Biochemist: How does a nanobody grip a surface that mixes exposed tyrosines and polar loop backbone with a helix bearing both acidic and greasy side chains? That is the problem at this site on lectin BRA-3, from the barnacle Amphibalanus amphitrite.

The target is: MTPSLRALLVTLSLAVSVSSESCPSGWVAFRDSCYYRSTYTIEWETANEICAAIQPAARQPSVHDLVTDAFIAETLLGGDRAWLGLSRVDGVWSWSDGSADDWHYWYCDQPGATGDACVITNYAGTGKWATYRCDDPHYFVCQVHAANVTATAV

The starting nanobody is: EVQLVESGGGLVQAGDSLRLSCTASGRTGGISLTAWFRQAPGKEREFVSVIIWRSGSTDYADSVRGRFSISADSAKNTVYLQMNSLKPEDTAVYYCAVHLKRRGSSRRARRSRFHWGQGTQVTVSS

Predicted complex (target, then binder):
């Protein structure tokens, strides 16, 4: 099997990921962050609150470049659809972690029409994004910056 | 307001089992999930387990997966944490927390919708 460019880029990024800070058990290190993938589905808003309950500084993930998108969609999720931290409320897009709305990876004909919406990745198995109703149940991902992990001395 | 009472903690030997209970009372309508957290002396609070009431779905921290089991009795508004094969590193105060659905959410909400119990001590001696 010939790896895709996306798979190769993710592999190279894993090799250079920051590993000086331990991620919590069950979380995956990538670059300067730790990521948690759910094994169950839930609505978008509740997923974000579960992230914060697990790790106080954790939120649903923000995505600002192709390499991070490929890590989440392919490496972490294995092609499963899941919530990203992006939502539209009253015509305003925002990431759960408050980071800039500066990069998107929309599937063809996305985002959907106006109105409030939440965003999934891996629409049609593509690693690309689509808008869904925020009260639909999907798998979710949590992200926390490694420096902000609540440390445990296990 | 919702009120939570944890019970079932105690002192046990390594390898033993305990069952913790978290009973909700008061304004219990709208609870969407119940989670267990624990905090050992001098350590940060860590996630243990969660159950989603509507679906029955569960998840666990890797450190307890396969040893702990979470379940719910909706008729009693009670969630159980069955803790098997206990180890000294499981020694902690165990807290339950419930998440309440918003009754008219605002995107500017500043407070967590989790409500916490007072905790129950679990001590596992070697």
């Amino acid at each position: 099997m010939t790896p895709s460019l996306r798979a190769l880029l993710v592999t190279l990024s894993l090799a250079v990921s920051v590993s000086s800070e331990s991620c919590p058990s069950g979380w995956v290190a990538f670059r300067d962050s730790c990521y948690y993938r759910s094994t169950y589905t839930i609505e978008w808003e509740t997923a974000n609150e579960i992230c914060a309950a697990i790790q106080p500084a954790a939120r649903q993930p923000s995505v600002h470049d192709l390499v991070t998108d490929a890590f989440i969609a392919e490496t972490l999720l294995g092609g499963d659809r899941a919530w990203l931290g992006l939502s539209r409320v009253d015509g305003v897009w925002s990431w759960s972690d408050g980071s800039a709305d500066d990069w998107h990876y929309w599937y063809c004909d996305q985002p959907g029409a106006t109105g409030d919406a939440c965003v999934i990745t891996n629409y049609a198995g593509t690693g690309k994004w689509a808008t869904y109703r925020c009260d639909d149940p999907h798998y979710f991902v949590c992200q926390v910056h490694a420096a902000n992990v609540t440390a445990t001395a296990v | 307001e919702v009120q939570l009472v944890e019970s079932g903690g105690g002192l046990v030997q390594a390898g033993d089992s305990l069952r913790l209970s978290c009973t909700a009372s008061g304004r219990t309508g709208g609870i969407s999930l119940t989670a267990w957290f624990r905090q050992a002396p001098g350590k940060e609070r860590e996630f243990v387990s969660v159950i989603i009431w509507r679906s029955g779905s569960t998840d666990y921290a890797d450190s307890v997966r396969g040893r702990f089991s979470i379940s719910a009795d909706s008729a009693k508004n009670t969630v159980y944490l069955q803790m098997n094969s206990l180890k000294p590193e499981d020694t902690a105060v165990y807290y339950c927390a419930v998440h309440l659905k918003r009754r008219g959410s605002s995107r500017r909400a500043r407070r967590s919708r989790f409500h916490w119990g007072q905790g129950t001590q679990v001590t596992v001696s070697s």

Structural biologist: Every effect on binding we discuss, like every structure, is computed rather than measured. Numbering runs sequentially along each chain, without an antibody scheme.

Biochemist: The first trial is D59Q, in the binder's CDR2. What happens?

Structural biologist: D59 hydrogen-bonds to target Y36 and rests against Y40. With glutamine, the modelled interaction gets stronger, and this becomes the best design so far. Q59 keeps both contacts, adds hydrogen bonds to the target backbone at R37 and T39, and lies against S38 and T39. The pose shifts, and binder R45 bonds to the backbone of target A53. Glutamine probably suits this stretch because it reaches farther than aspartate and can donate hydrogen bonds.

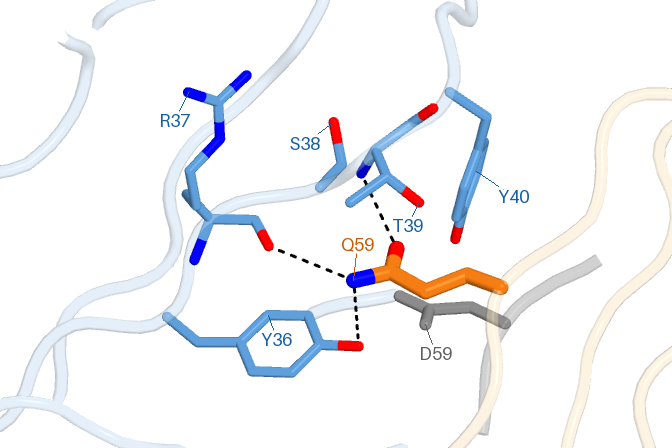
D59Q beside target Y36 through Y40, with the old side chain gray, the new one orange and target residues blue. Only one of the repeated predictions is pictured each time, with dashes for its possible hydrogen bonds; the text counts only contacts that most of the models share.

Biochemist: Building on Q59, what about H99R with F114N, in CDR3?

Structural biologist: H99 touches target T46 and hydrogen-bonds to E49, while F114 covers E49, I50 and A53 on the same helix. The pair is predicted to diminish binding sharply and is dropped. No reliable pose emerges. Losing the phenyl ring's packing may matter, but either replacement could be responsible.

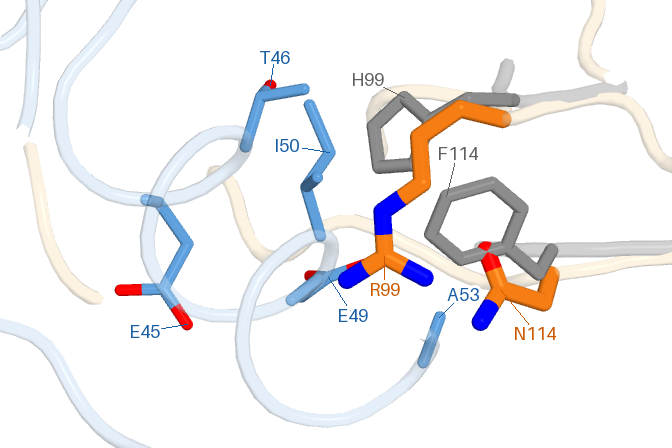
H99R and F114N overlaid on the earlier pose, near target T46, E49, I50 and A53.

Biochemist: And S106L?

Structural biologist: This CDR3 serine has no lasting target contact. Predicted binding is about level, so serine stays. Leucine finds no partner either, and a salt bridge between binder K101 and target E43 disappears without evident cost.

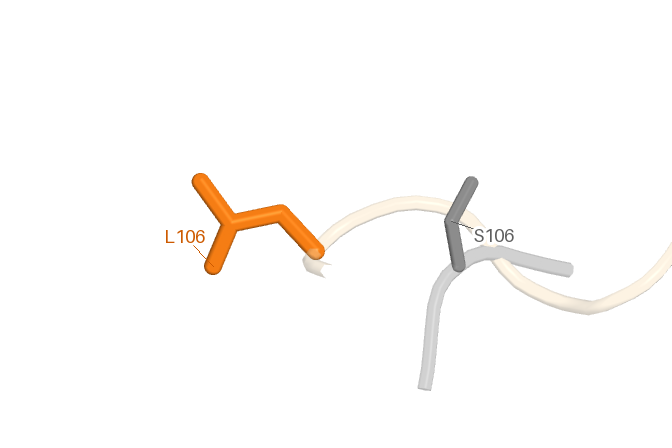
S106L, with the old binder overlaid on the new pose and no target residue near enough to draw.

Biochemist: What does H99Y do?

Structural biologist: It replaces the histidine that meets target T46 and E49. The variant performs about the same in silico and is not kept. Tyrosine lies against both residues without histidine's hydrogen bond, while binder S112 gains one to E49, which may compensate.

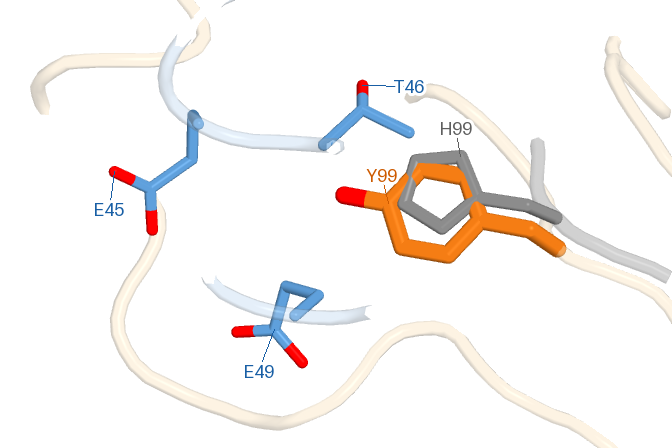
H99Y beside target E45, T46 and E49.

Biochemist: How about Q59M with R107T?

Structural biologist: Q59 bonds to target Y36, R37 and T39, whereas R107, in CDR3, only grazes E45. The modelled interaction gets much weaker, so neither replacement stays. The pose is uncertain. Methionine cannot reproduce the amide's hydrogen bonds, a plausible cause, though R107T may contribute.

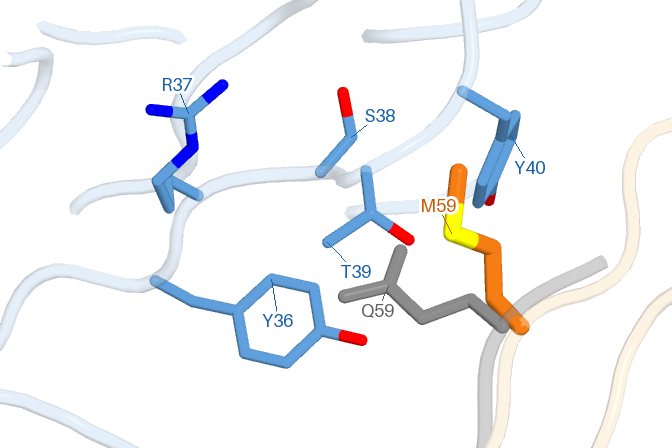
Q59M overlaid on the earlier pose, beside target Y36 through Y40.

Biochemist: What about R108K, in CDR3?

Structural biologist: R108 leans on target V89. Affinity is expected to change little, and arginine stays. Lysine makes no persistent contact, and binder F37 loses touch with target I54, suggesting that neither contact contributes much.

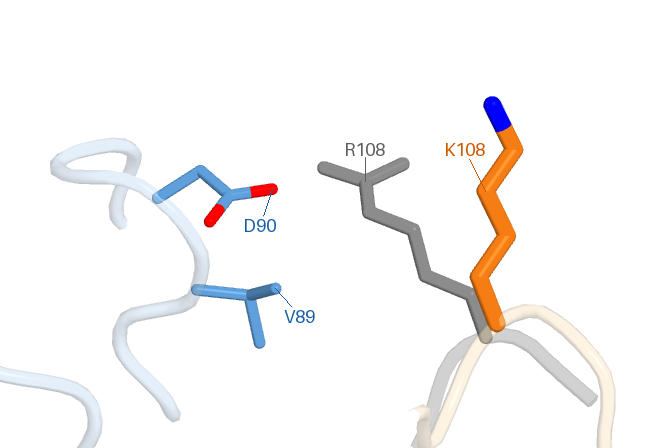
R108K near target V89 and D90.

Biochemist: And S57F together with R113I?

Structural biologist: S57, in CDR2, brushes target Y40, and R113, in CDR3, hydrogen-bonds through its backbone to E49. This combination is expected to hurt badly and is discarded. Without a dependable pose, I can only suggest that phenylalanine crowds Y40 or that branched isoleucine distorts CDR3.

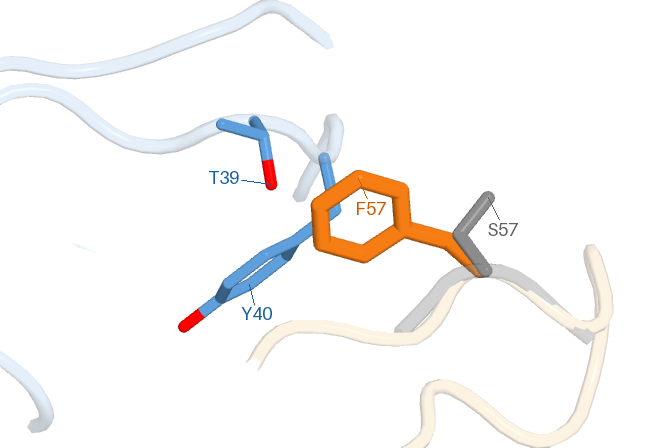
S57F overlaid on the earlier pose, near target T39 and Y40.

Biochemist: What comes of R107W with F114Y?

Structural biologist: R107 skims target E45, and F114 sits over E49, I50 and A53. The variant underperforms severely in silico, so both originals stay. Its placement is unresolved. The added hydroxyl might fit poorly against the helix, or tryptophan might disrupt the loop; this trial cannot separate them.

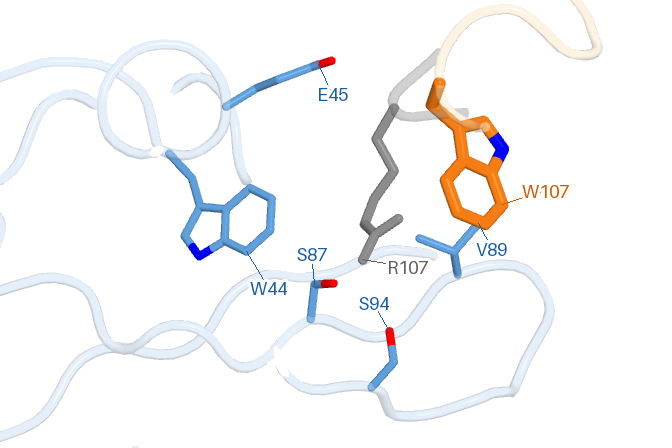
R107W near target W44, E45, S87, V89 and S94.

Biochemist: And R102K?

Structural biologist: In the best design so far, this CDR3 arginine has no stable target partner. The modelled interaction holds about steady, and R102 is retained. Lysine also lacks a partner. Binder D62 gains a bond to the backbone of target G26 and binder R108 meets target D90, while binder F37 leaves target I54, perhaps balancing out.

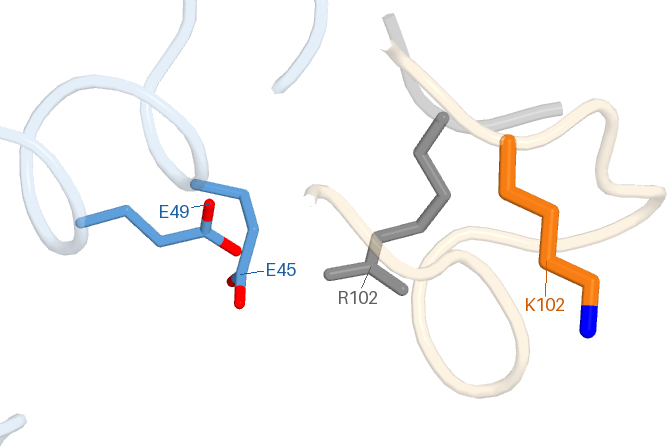
R102K near target E45 and E49.

Biochemist: Suppose H99Y comes with S112Y?

Structural biologist: H99 contacts target T46 and E49, and S112, also in CDR3, just reaches E49. Together they are expected to reduce affinity greatly and are set aside. There is no trustworthy pose, but H99Y alone is tolerated, which implicates S112Y or the combination. The second tyrosine removes the serine that bonds to E49 when Y99 is present, and two rings may crowd each other.

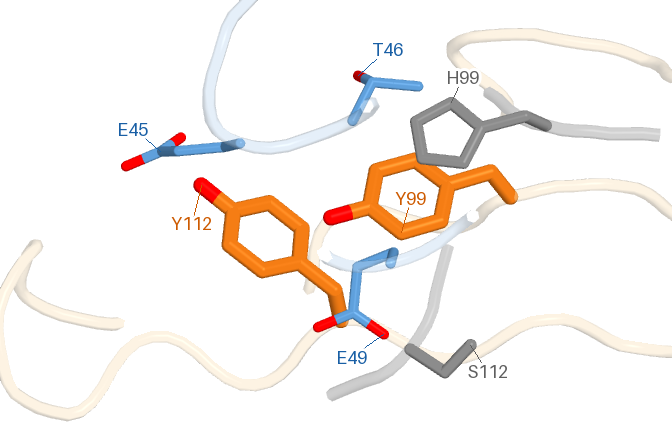
H99Y and S112Y beside target E45, T46 and E49.

Biochemist: What about R107Q with R108P?

Structural biologist: R107 lightly touches target E45, and R108 rests on V89. The pair is predicted to diminish binding steeply and is not carried forward. No clear pose is available. Since lysine is tolerated at 108, losing V89 seems an insufficient explanation. Proline may constrain the loop, or removing two positive charges may weaken attraction to this acidic region.

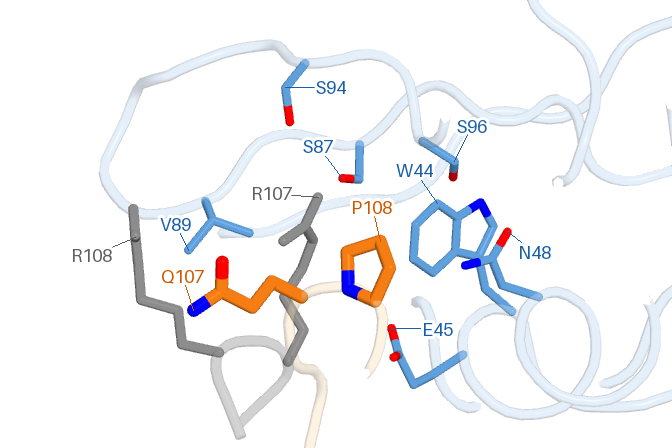
R107Q and R108P overlaid on the earlier pose, near target residues including W44, E45 and V89.

Biochemist: How does Q59Y fare?

Structural biologist: Q59 nestles along target Y36 through Y40, bonding to side chain and backbone. Tyrosine underperforms in silico, so glutamine stays. The new contacts are uncertain, but a rigid ring probably cannot recreate the amide's bonding pattern.

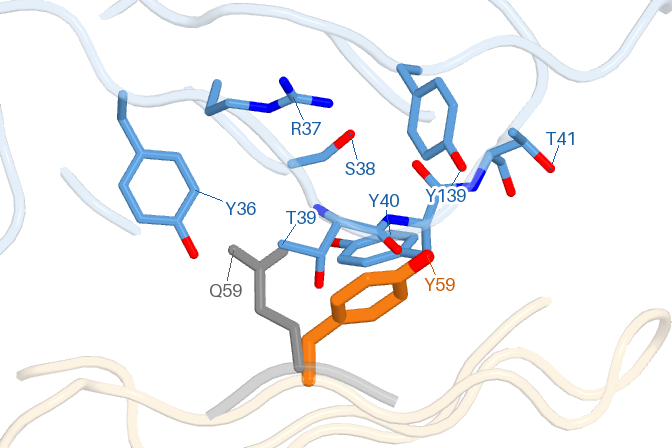
Q59Y overlaid on the earlier pose, near target Y36 through T41 and Y139.

Biochemist: And F114D?

Structural biologist: F114 lies across target E49, I50 and A53. With aspartate, the modelled interaction gets far weaker, and phenylalanine stays. No pose is convincing. Aspartate likely sacrifices hydrophobic packing while bringing a negative charge close to E49.

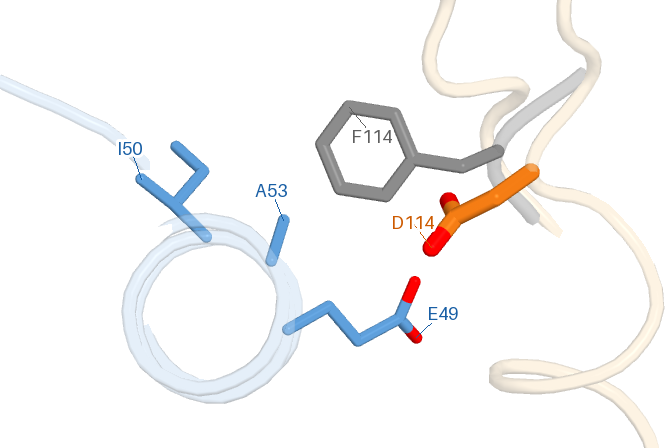
F114D overlaid on the earlier pose, beside target E49, I50 and A53.

Biochemist: What does I52V do, in CDR2?

Structural biologist: I52 touches target Y40 and I42. Valine is expected to help, and it joins Q59 in the best design so far. V52 keeps Y40 but loses I42, so the contacts do not explain the gain. A smaller side chain may let the loop settle more comfortably.

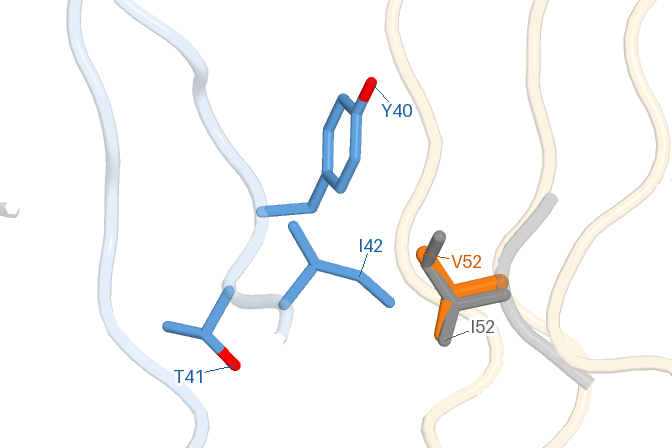
I52V beside target Y40, T41 and I42.

Biochemist: On that background, what about S55D with R113N?

Structural biologist: S55, in CDR2, has no regular target contact, and R113 now only grazes E49. The pair is predicted to boost binding substantially, and both are kept. D55 just brushes target T41, while the backbone of N113 hydrogen-bonds to E49. Binder R54 gains bonds to the side chain and backbone of target T41, and binder L33 reaches target T46. Aspartate might orient neighbouring R54, and asparagine might favor a useful backbone shape, but neither can be credited alone.

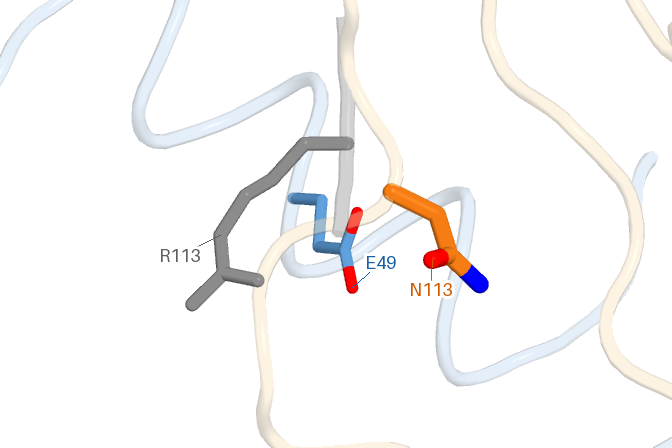
R113N beside target E49.

Biochemist: And L33V with S105T?

Structural biologist: L33, in CDR1, touches target I42, T46 and I50, while S105, in CDR3, makes no consistent contact. Predicted affinity stays about the same, so neither is adopted. V33 retains only I50, and T105 finds no partner. Leucine's extra reach therefore seems dispensable.

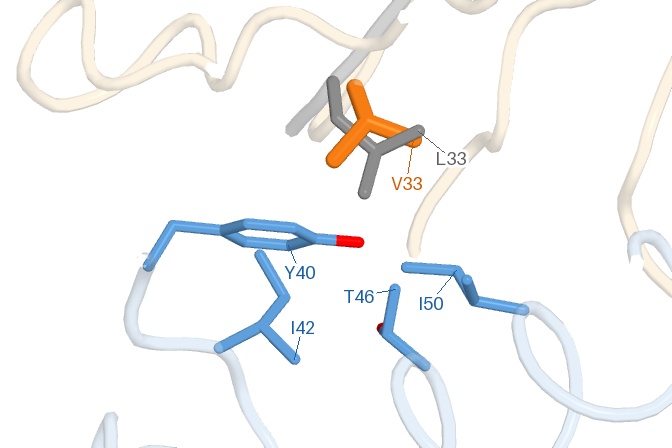
L33V near target Y40, I42, T46 and I50.

Biochemist: Which design is best overall?

Structural biologist: The one carrying I52V, S55D, D59Q and R113N. It far outperforms the start in silico, with a confidently predicted interface.

Its sequence is: EVQLVESGGGLVQAGDSLRLSCTASGRTGGISLTAWFRQAPGKEREFVSVIVWRDGSTQYADSVRGRFSISADSAKNTVYLQMNSLKPEDTAVYYCAVHLKRRGSSRRARRSNFHWGQGTQVTVSS

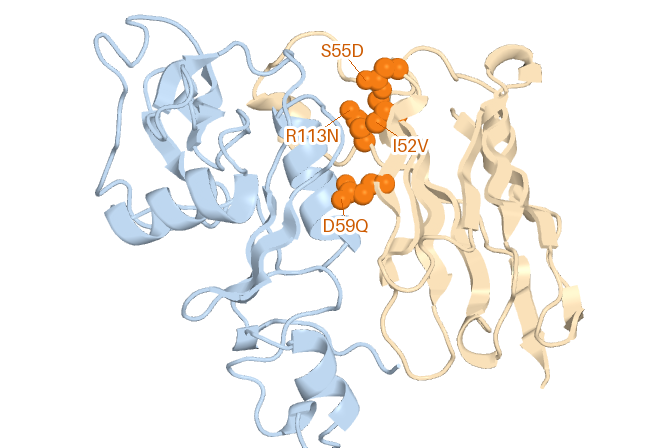
The final complex, with the target pale blue, the binder pale orange and side chains that differ from the start as orange spheres.

Biochemist: So what does this target want from a binder?

Structural biologist: The predictions favor glutamine at binder position 59, bonding to target Y36 and the nearby backbone, and compact valine at 52 against target Y40. Along the target helix, they favor phenylalanine at 114 over I50 and A53, with histidine or tyrosine at 99 facing T46 and E49. Binder D55 and N113 are favored as a pair, accompanied by hydrogen bonds from binder R54 to target T41. Framework F37 and F47 add hydrophobic contact, though no trial tests them.

Binder positions 33, 102, 105 and 108 tolerate the conservative replacements tried, and 106 accepts leucine. The predictions argue against tyrosine at 59 and aspartate at 114. More tentatively, because the evidence comes from pairs, they discourage methionine at 59, arginine at 99, other replacements of F114, large rings at 57 or 112, isoleucine at 113, proline at 108 and giving up R107.